Q: How does an antibody grip a surface where acidic side chains crowd together beside exposed hydrophobic ones? That is the problem at this site on a plasmid stabilization system protein from Methanosarcinaceae.

The target: MNYEGLFTNAFKKDLKAIKKKHPDNLNKIVDSIENKILNTPFSEDVKQLTCFNYYRFRVGKYRIIFDFEDDNKLLFLAVDIRSSIYEKLRERFNKC

The starting Fv: VH: QVELVQSGAEVKKPGESLKISCKGSGYNFALRRIGWVRQAPGKGLEWMGIIRPLDSFIRYSPSFQGQVTISADKSISTAYLQWSSLKASDTAMYYCATLGRVLASRDYWGQGTLVTVSS VL: DIALTQPASVSGSPGQSITISCTGTSSDGRLSDLVSWYQQHPGKAPKLMIYDVSKRPSGVSNRFSGSKSGNTASLTISGLQAEDEADYYCSSGSEFSPDPVFGGGTKLTVL

Structure prediction before any mutation:
Amino acid sequence: MNYEGLFTNAFKKDLKAIKKKHPDNLNKIVDSIENKILNTPFSEDVKQLTCFNYYRFRVGKYRIIFDFEDDNKLLFLAVDIRSSIYEKLRERFNKC
Amino acid sequence: QVELVQSGAEVKKPGESLKISCKGSGYNFALRRIGWVRQAPGKGLEWMGIIRPLDSFIRYSPSFQGQVTISADKSISTAYLQWSSLKASDTAMYYCATLGRVLASRDYWGQGTLVTVSS
Amino acid sequence: DIALTQPASVSGSPGQSITISCTGTSSDGRLSDLVSWYQQHPGKAPKLMIYDVSKRPSGVSNRFSGSKSGNTASLTISGLQAEDEADYYCSSGSEFSPDPVFGGGTKLTVL
Repeated sequence: MNYEGLFTNAFKKDLKAIKKKHPDNLNKIVDSIENKILNTPFSEDVKQLTCFNYYRFRVGKYRIIFDFEDDNKLLFLAVDIRSSIYEKLRERFNKC
Repeated sequence: QVELVQSGAEVKKPGESLKISCKGSGYNFALRRIGWVRQAPGKGLEWMGIIRPLDSFIRYSPSFQGQVTISADKSISTAYLQWSSLKASDTAMYYCATLGRVLASRDYWGQGTLVTVSS
Repeated sequence: DIALTQPASVSGSPGQSITISCTGTSSDGRLSDLVSWYQQHPGKAPKLMIYDVSKRPSGVSNRFSGSKSGNTASLTISGLQAEDEADYYCSSGSEFSPDPVFGGGTKLTVL
């Protein structure tokens, strides 16, 4: 089943930062979204985050954070390297 | 299309337990968050908490943490709000709702369940 | 962590236009463009009238309009009718939190 992607402004800014610093990694991230996550958000590369009630998908050292917005829609919230992603999430949310 | 149907009105005494329900139809119940909202007589809307039925992840408003239990049974497309010991101050109208963040036009509300707690 | 402040009541006569304000306040809170307005008649569930500041769901009269300037959102009802007498709530959303924040509500009386 294919899903439609909705992208927050913050997610777009995260992609822009990755494009500036590591353009080859951007291609891998976009490919993972289009060809894996949006095809099915239930693969073994997907895990539920414990505190934030979101899902992450791993692409090399990167973590793509998304959530369900509607039956067939996924909301993309953040992307960063593994070592930075949880701090980014804490900055964006006031509850963890 | 999308419909949230709540259980009927309840008249209870202080100290009694209660579990009210909200059955969703017309959408994929497991994937969409459903929340509970309290409205005391003559008062405004108070968010109580929210659950995603897919994984039963729950967040409570701080005012309601430890005061109620939210749960869901996705096999029958039903969410629940439960008290172990009712107080007179729990007298209110209780709504379930699907509340989206970027698709607010998809917000749907149940009809409400009036809970009256009196001696 | 945003709080939404609404006037407790507003009134108007049939045919007039009225405006209900919703002002965001908090240390970190700017009122986002994810503002909704709900109409609630006595004993009934809230009904979504406006979302994303200014958009109307299908079936909502174009007499209802919304706007936002700075930290204040506004609901305007033109051509006021007796059936518009109700409580009105603003709500603010966030890209990152599914938790709604509600204003305290405004009672509209049609004189």

A: Covering carboxylates costs them water, so they generally need new partners, while hydrophobic groups need a close fit. All structures and outcomes here are computed, and no experiment supports them. Numbering is sequential along each chain. Binder residues carry VH or VL, and unprefixed residues are the target's. Each design is made from the incumbent, the best so far, and compared with it.

Q: What does VH Arg52Pro do?

A: This CDR-H2 arginine forms a salt bridge with Asp67, hydrogen-bonds to the Asn53 backbone and rests against Asn53 and Tyr55. With proline, predicted affinity falls sharply, and no reliable complex emerges. Proline has neither a charge nor a hydrogen-bond donor, and it may also distort the loop.

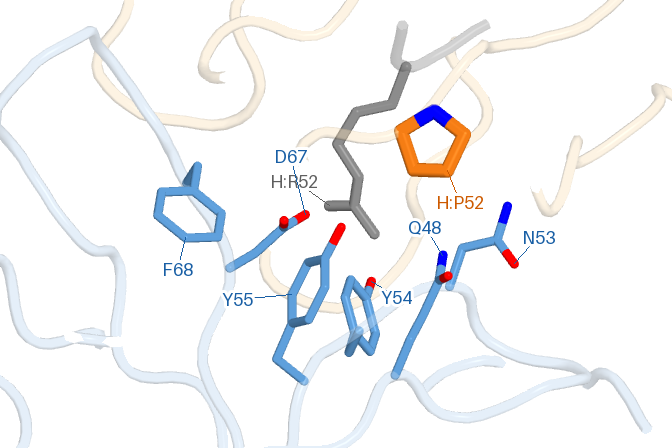
VH Arg52Pro, with the old side chain gray, the new one orange, and target residues including Asn53, Tyr55 and Asp67 blue. These views use one predicted model apiece and draw its polar contacts as dashes; the discussion ignores those that don't recur across predictions.

Q: And VH Leu31Met?

A: The leucine, in CDR-H1, lies against Phe42 and Phe68. The design scores above the start and becomes the incumbent. Methionine keeps both rings and also reaches Asp71, perhaps because it is longer and more flexible. Elsewhere, VL Asp1 pairs with Lys95, while VH Arg52 loses its packing against Asn53 and Tyr55.

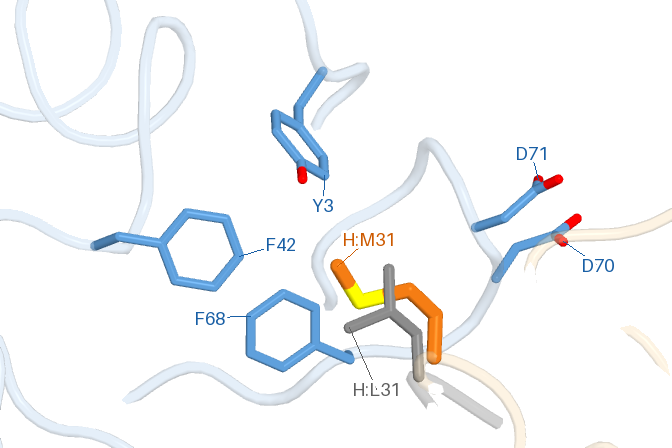
VH Leu31Met beside Phe42, Phe68 and Asp71.

Q: What about VH Leu103His?

A: This CDR-H3 leucine touches Leu6, Glu69 and Asp70, and its backbone hydrogen-bonds to Glu69. Computed binding goes down. Histidine retains only the Leu6 contact, suggesting that a flat, polar ring fits less well than a branched hydrocarbon.

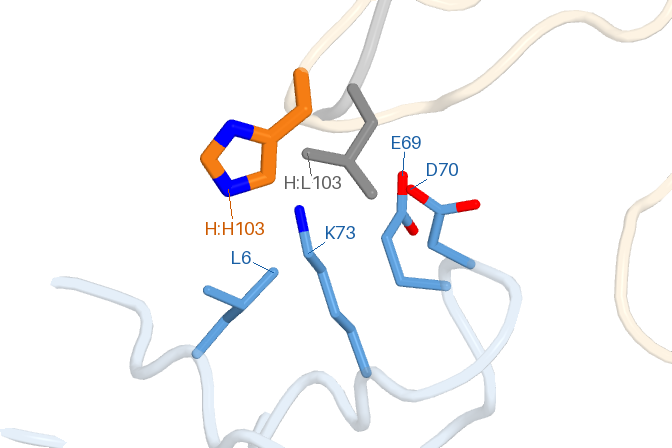
VH Leu103His with Leu6, Glu69 and Asp70.

Q: How does VH Arg106Leu fare?

A: The arginine, also in CDR-H3, pairs with Asp70 but sits near the positive Lys73. Predicted affinity is far lower, and the binder's placement is uncertain. The salt bridge probably matters more than any relief from repulsion.

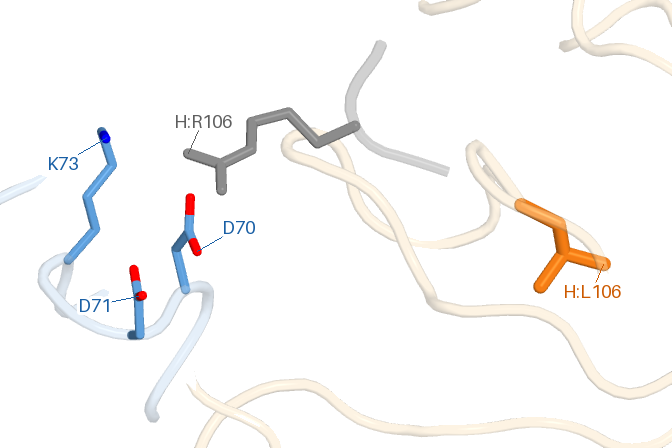
VH Arg106Leu, laid onto the earlier design's pose, with Asp70, Asp71 and Lys73.

Q: What happens with VH Phe57Asn?

A: The CDR-H2 ring leans on Asn53. This design scores far below the incumbent and yields no dependable pose. A small amide presumably cannot replace the broad packing face of phenylalanine, even against a polar partner.

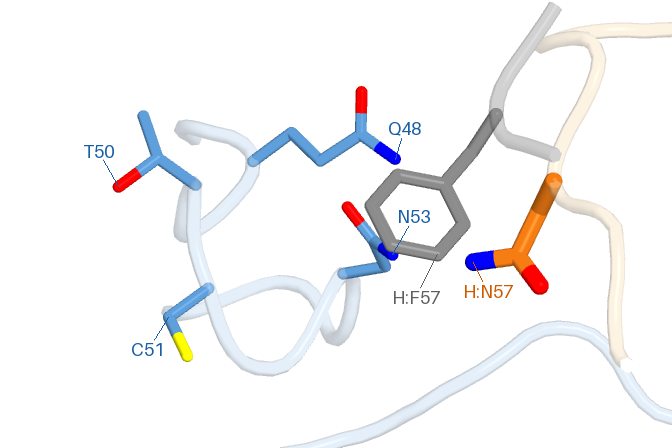
VH Phe57Asn near Cys51 and Asn53.

Q: And VH Arg101His?

A: This CDR-H3 arginine bridges Asp67 and Glu69, touches Leu75 and hydrogen-bonds to Glu69 through its backbone. Predicted affinity falls steeply. Histidine keeps the backbone bond and Leu75, but the salt bridges disappear, along with hydrogen bonds from VH Arg33, VH Asp55 and VH Val102. Being shorter and mostly neutral, it seems unable to serve these carboxylates.

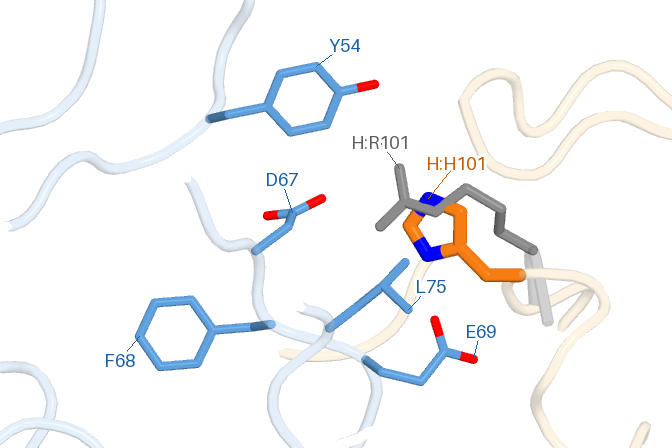
VH Arg101His with Asp67, Glu69 and Leu75.

Q: What does VL Phe96Trp do?

A: The phenylalanine, in CDR-L3, sits against Leu77 and Arg92, its backbone hydrogen-bonded to Tyr54. The design is predicted to bind much more weakly. Tryptophan keeps those contacts and adds Ala10 and Phe93, so its own contacts do not explain the result. Its bulk may disturb neighbors: VH Arg59 and VL Ser97 leave Phe93, and VL Asp1 loses Lys95.

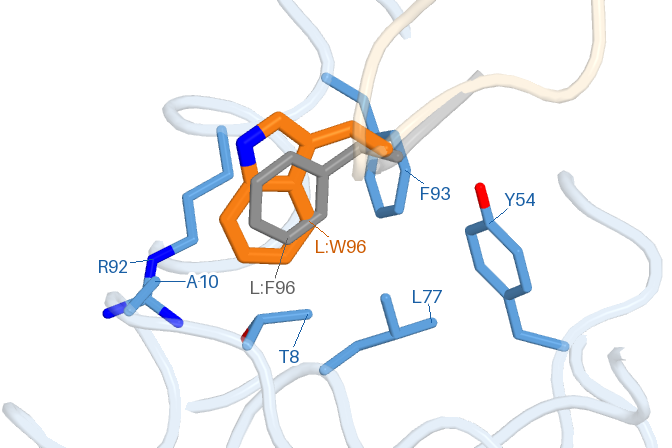
VL Phe96Trp among Ala10, Tyr54, Leu77, Arg92 and Phe93.

Q: What about VH Leu54Trp?

A: This CDR-H2 leucine meets Phe68. Computed binding goes down markedly, with no trustworthy arrangement to inspect. The indole may be too large for the space beside that ring.

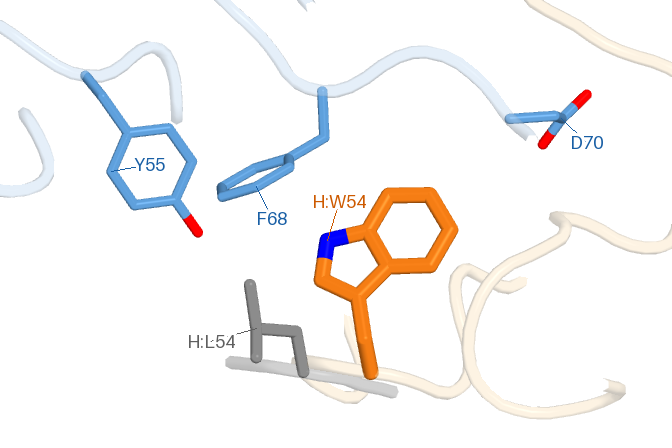
VH Leu54Trp near Tyr55, Phe68 and Asp70.

Q: And VL Glu95Gln?

A: The CDR-L3 glutamate rests against Thr8. Predicted affinity is much lower, and the docking becomes uncertain. Glutamine preserves the size but removes the charge, so charge may matter, although the Thr8 contact does not show why.

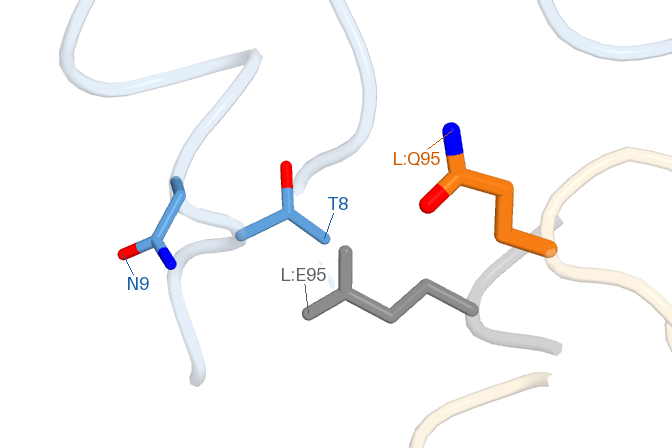
VL Glu95Gln, laid onto the earlier design's pose, with Thr8 and Asn9.

Q: How does VL Phe96His compare?

A: It replaces the ring that meets Leu77 and Arg92. The design scores far below the incumbent, without a reliable pose. Histidine is smaller and more polar; together with the tryptophan result, this suggests that both the size and the hydrophobicity of phenylalanine count.

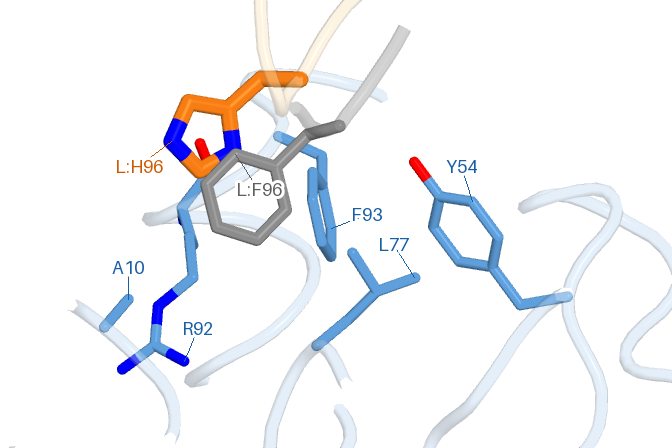
VL Phe96His with Tyr54, Leu77 and Arg92.

Q: What happens with VH Leu103Glu?

A: The leucine contacts Leu6, Glu69 and Asp70. Predicted affinity falls. Glutamate keeps Leu6 and Glu69 and gains a salt bridge to Lys73, while VH Arg106 gains one to Asp71. However, the new carboxylate lies close to Asp70, and repulsion plus the cost of shedding water may outweigh those gains.

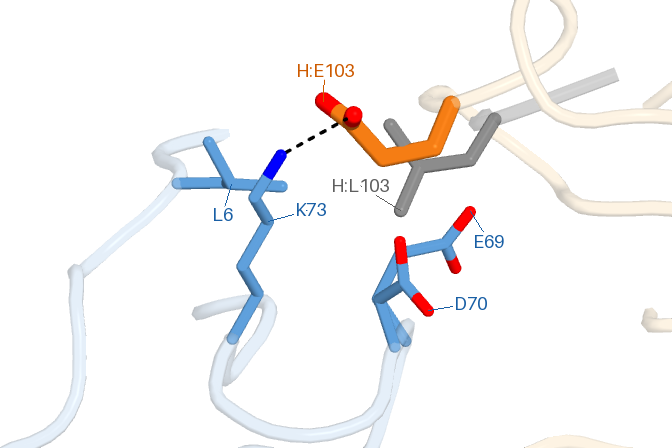
VH Leu103Glu with Leu6, Glu69, Asp70 and Lys73.

Q: And VH Arg52Gln?

A: In the incumbent, the arginine engages Asp67 and the Asn53 backbone. Computed binding goes far down, leaving no convincing complex. Glutamine can donate hydrogen bonds and lacks proline's backbone constraints, which points to the missing positive charge.

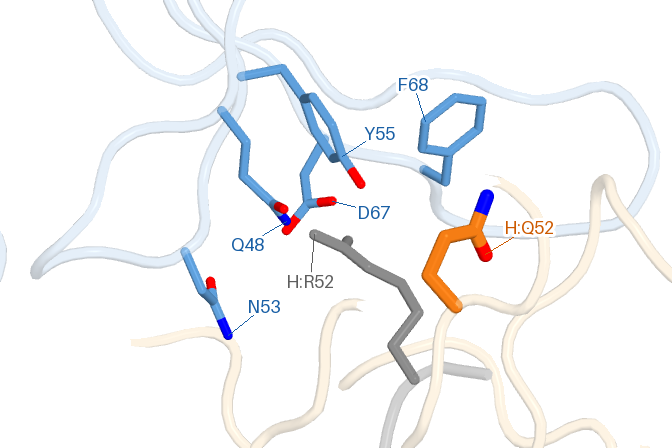
VH Arg52Gln near Asn53, Tyr55 and Asp67.

Q: What does VL Ser97Arg do?

A: This CDR-L3 serine touches Phe93. The design is predicted to bind more weakly. Arginine still touches Phe93, but VL Asp1 and VL Asp99 lose their salt bridges to Lys95. An extra positive charge near that lysine plausibly disrupts the pairing.

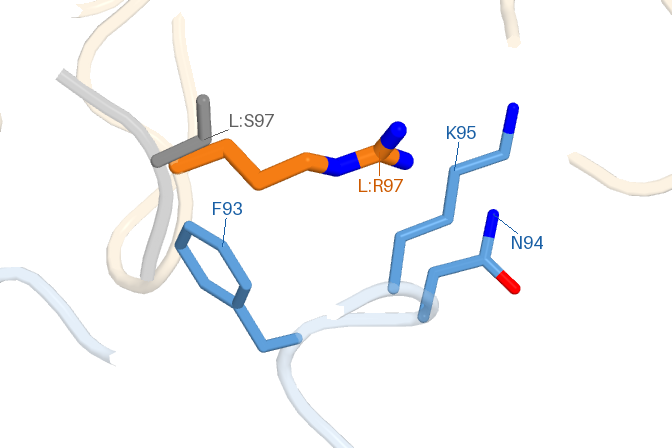
VL Ser97Arg beside Phe93, Asn94 and Lys95.

Q: What about VH Arg52Lys?

A: Again the arginine's partners are Asp67 and the Asn53 backbone. Predicted affinity rises, and this becomes the incumbent, with VH Met31 retained. Lysine keeps both interactions. Around it, VH Asp55 gains a hydrogen bond to Asn53, VH Phe57 reaches Cys51 and VH Arg101 settles against Asp67. A slimmer cation may preserve the salt bridge while letting its neighbors close in.

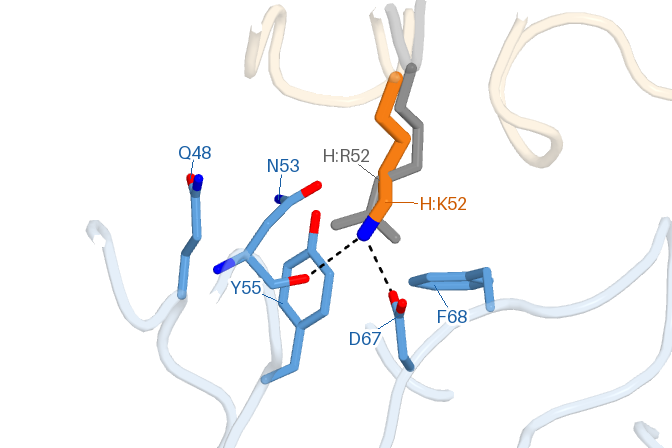
VH Arg52Lys near Asn53, Tyr55 and Asp67.

Q: And VH Lys52Asn?

A: The lysine holds Asp67 and the Asn53 backbone. With asparagine, predicted affinity is far lower and the pose is unresolved. Every neutral residue tried here fares badly, consistent with a need for a cation that reaches Asp67.

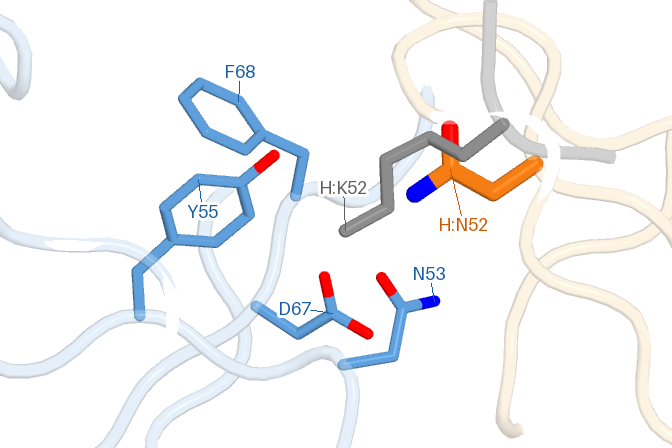
VH Lys52Asn near Asn53, Tyr55 and Asp67.

Q: How does VH Arg106Tyr fare?

A: The arginine lies against Asp70 and forms a salt bridge with it. The design scores far below the incumbent and cannot be placed with confidence. Tyrosine offers a hydroxyl but, like leucine, no charge, which is the likely shortcoming.

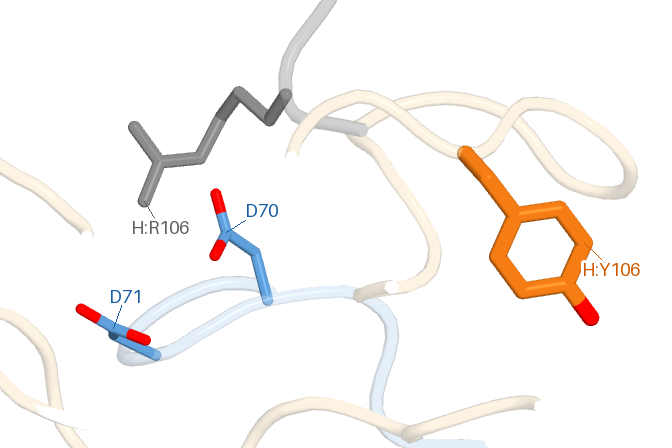
VH Arg106Tyr, laid onto the earlier design's pose, with Asp70 and Asp71.

Q: What happens with VH Gly100Thr?

A: This CDR-H3 glycine only grazes Glu69. Computed binding goes up, making this the incumbent. Threonine packs against Glu69, as VH Arg101 now does too, and VH Arg33 shifts a hydrogen bond from the backbone of Asn53 to that of Phe68. Filling space and stiffening the loop may outweigh a new approach of VH Arg59 to the like-charged Lys95.

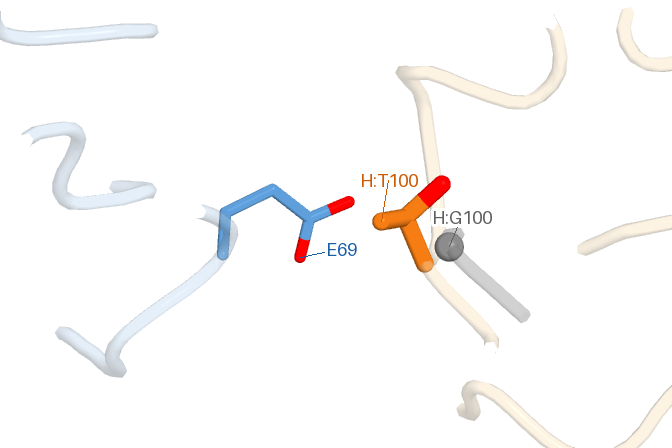
VH Gly100Thr beside Glu69.

Q: And VH Val102Asn?

A: The CDR-H3 valine touches Glu69 and Leu75, with a hydrogen bond from its backbone to Glu69. Predicted affinity falls sharply. Asparagine makes no consistent contact with the target, and VH Asn28, VH Arg33 and VH Lys52 lose hydrogen bonds to Asp71, Phe68 and Asn53, respectively. Valine's hydrophobic fit against Leu75 probably helps seat the wider interface.

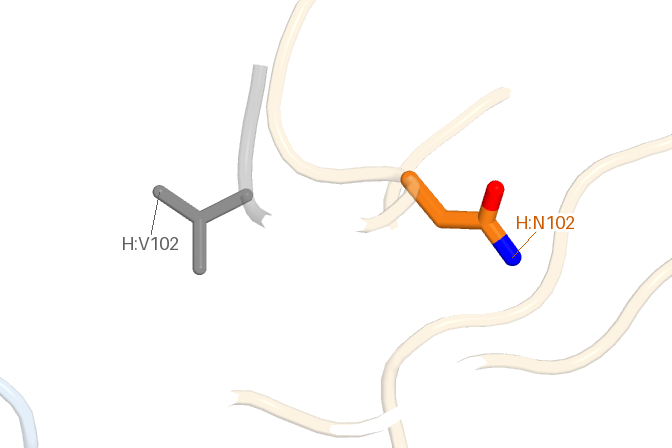
VH Val102Asn, with the old binder laid onto the new pose and no target residue close enough to draw.

Q: Which design is best overall?

A: The one combining VH Leu31Met, VH Arg52Lys and VH Gly100Thr. Its predicted affinity is far higher than the start's, and its interface is modelled with confidence.

Its sequence: VH: QVELVQSGAEVKKPGESLKISCKGSGYNFAMRRIGWVRQAPGKGLEWMGIIKPLDSFIRYSPSFQGQVTISADKSISTAYLQWSSLKASDTAMYYCATLTRVLASRDYWGQGTLVTVSS VL: DIALTQPASVSGSPGQSITISCTGTSSDGRLSDLVSWYQQHPGKAPKLMIYDVSKRPSGVSNRFSGSKSGNTASLTISGLQAEDEADYYCSSGSEFSPDPVFGGGTKLTVL

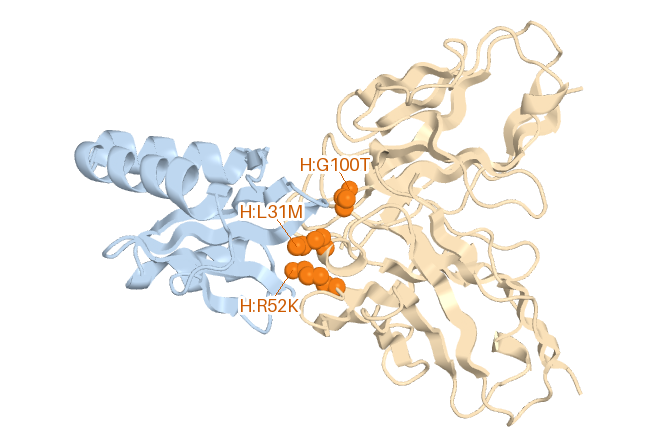
The whole final complex, with the target pale blue, the binder pale orange and the side chains that differ from the start as orange spheres.

Q: What does this target want from a binder?

A: The predictions favor long cations facing the acidic stretch from Asp67 to Asp71. Lysine does better than arginine at VH 52, and arginine beats the replacements tried at VH 101 and VH 106. VH Arg32 and VH Arg33 also form salt bridges there, though neither is varied.

Around those charges, the predictions favor well-fitted packing: methionine at VH 31 and leucine at VH 54 against Phe68, threonine at VH 100 against Glu69, valine at VH 102 against Leu75, and leucine at VH 103 against Leu6. Phenylalanine suits both VH 57, beside Asn53, and VL 96, beside Leu77 and Arg92.

They disfavor neutralizing VH 52, VH 101, VH 106 or VL Glu95, putting polar groups in place of the hydrophobic contacts, enlarging VH 54 or VL 96 to tryptophan, and adding a charge beside a like one, as with glutamate at VH 103 or arginine at VL 97.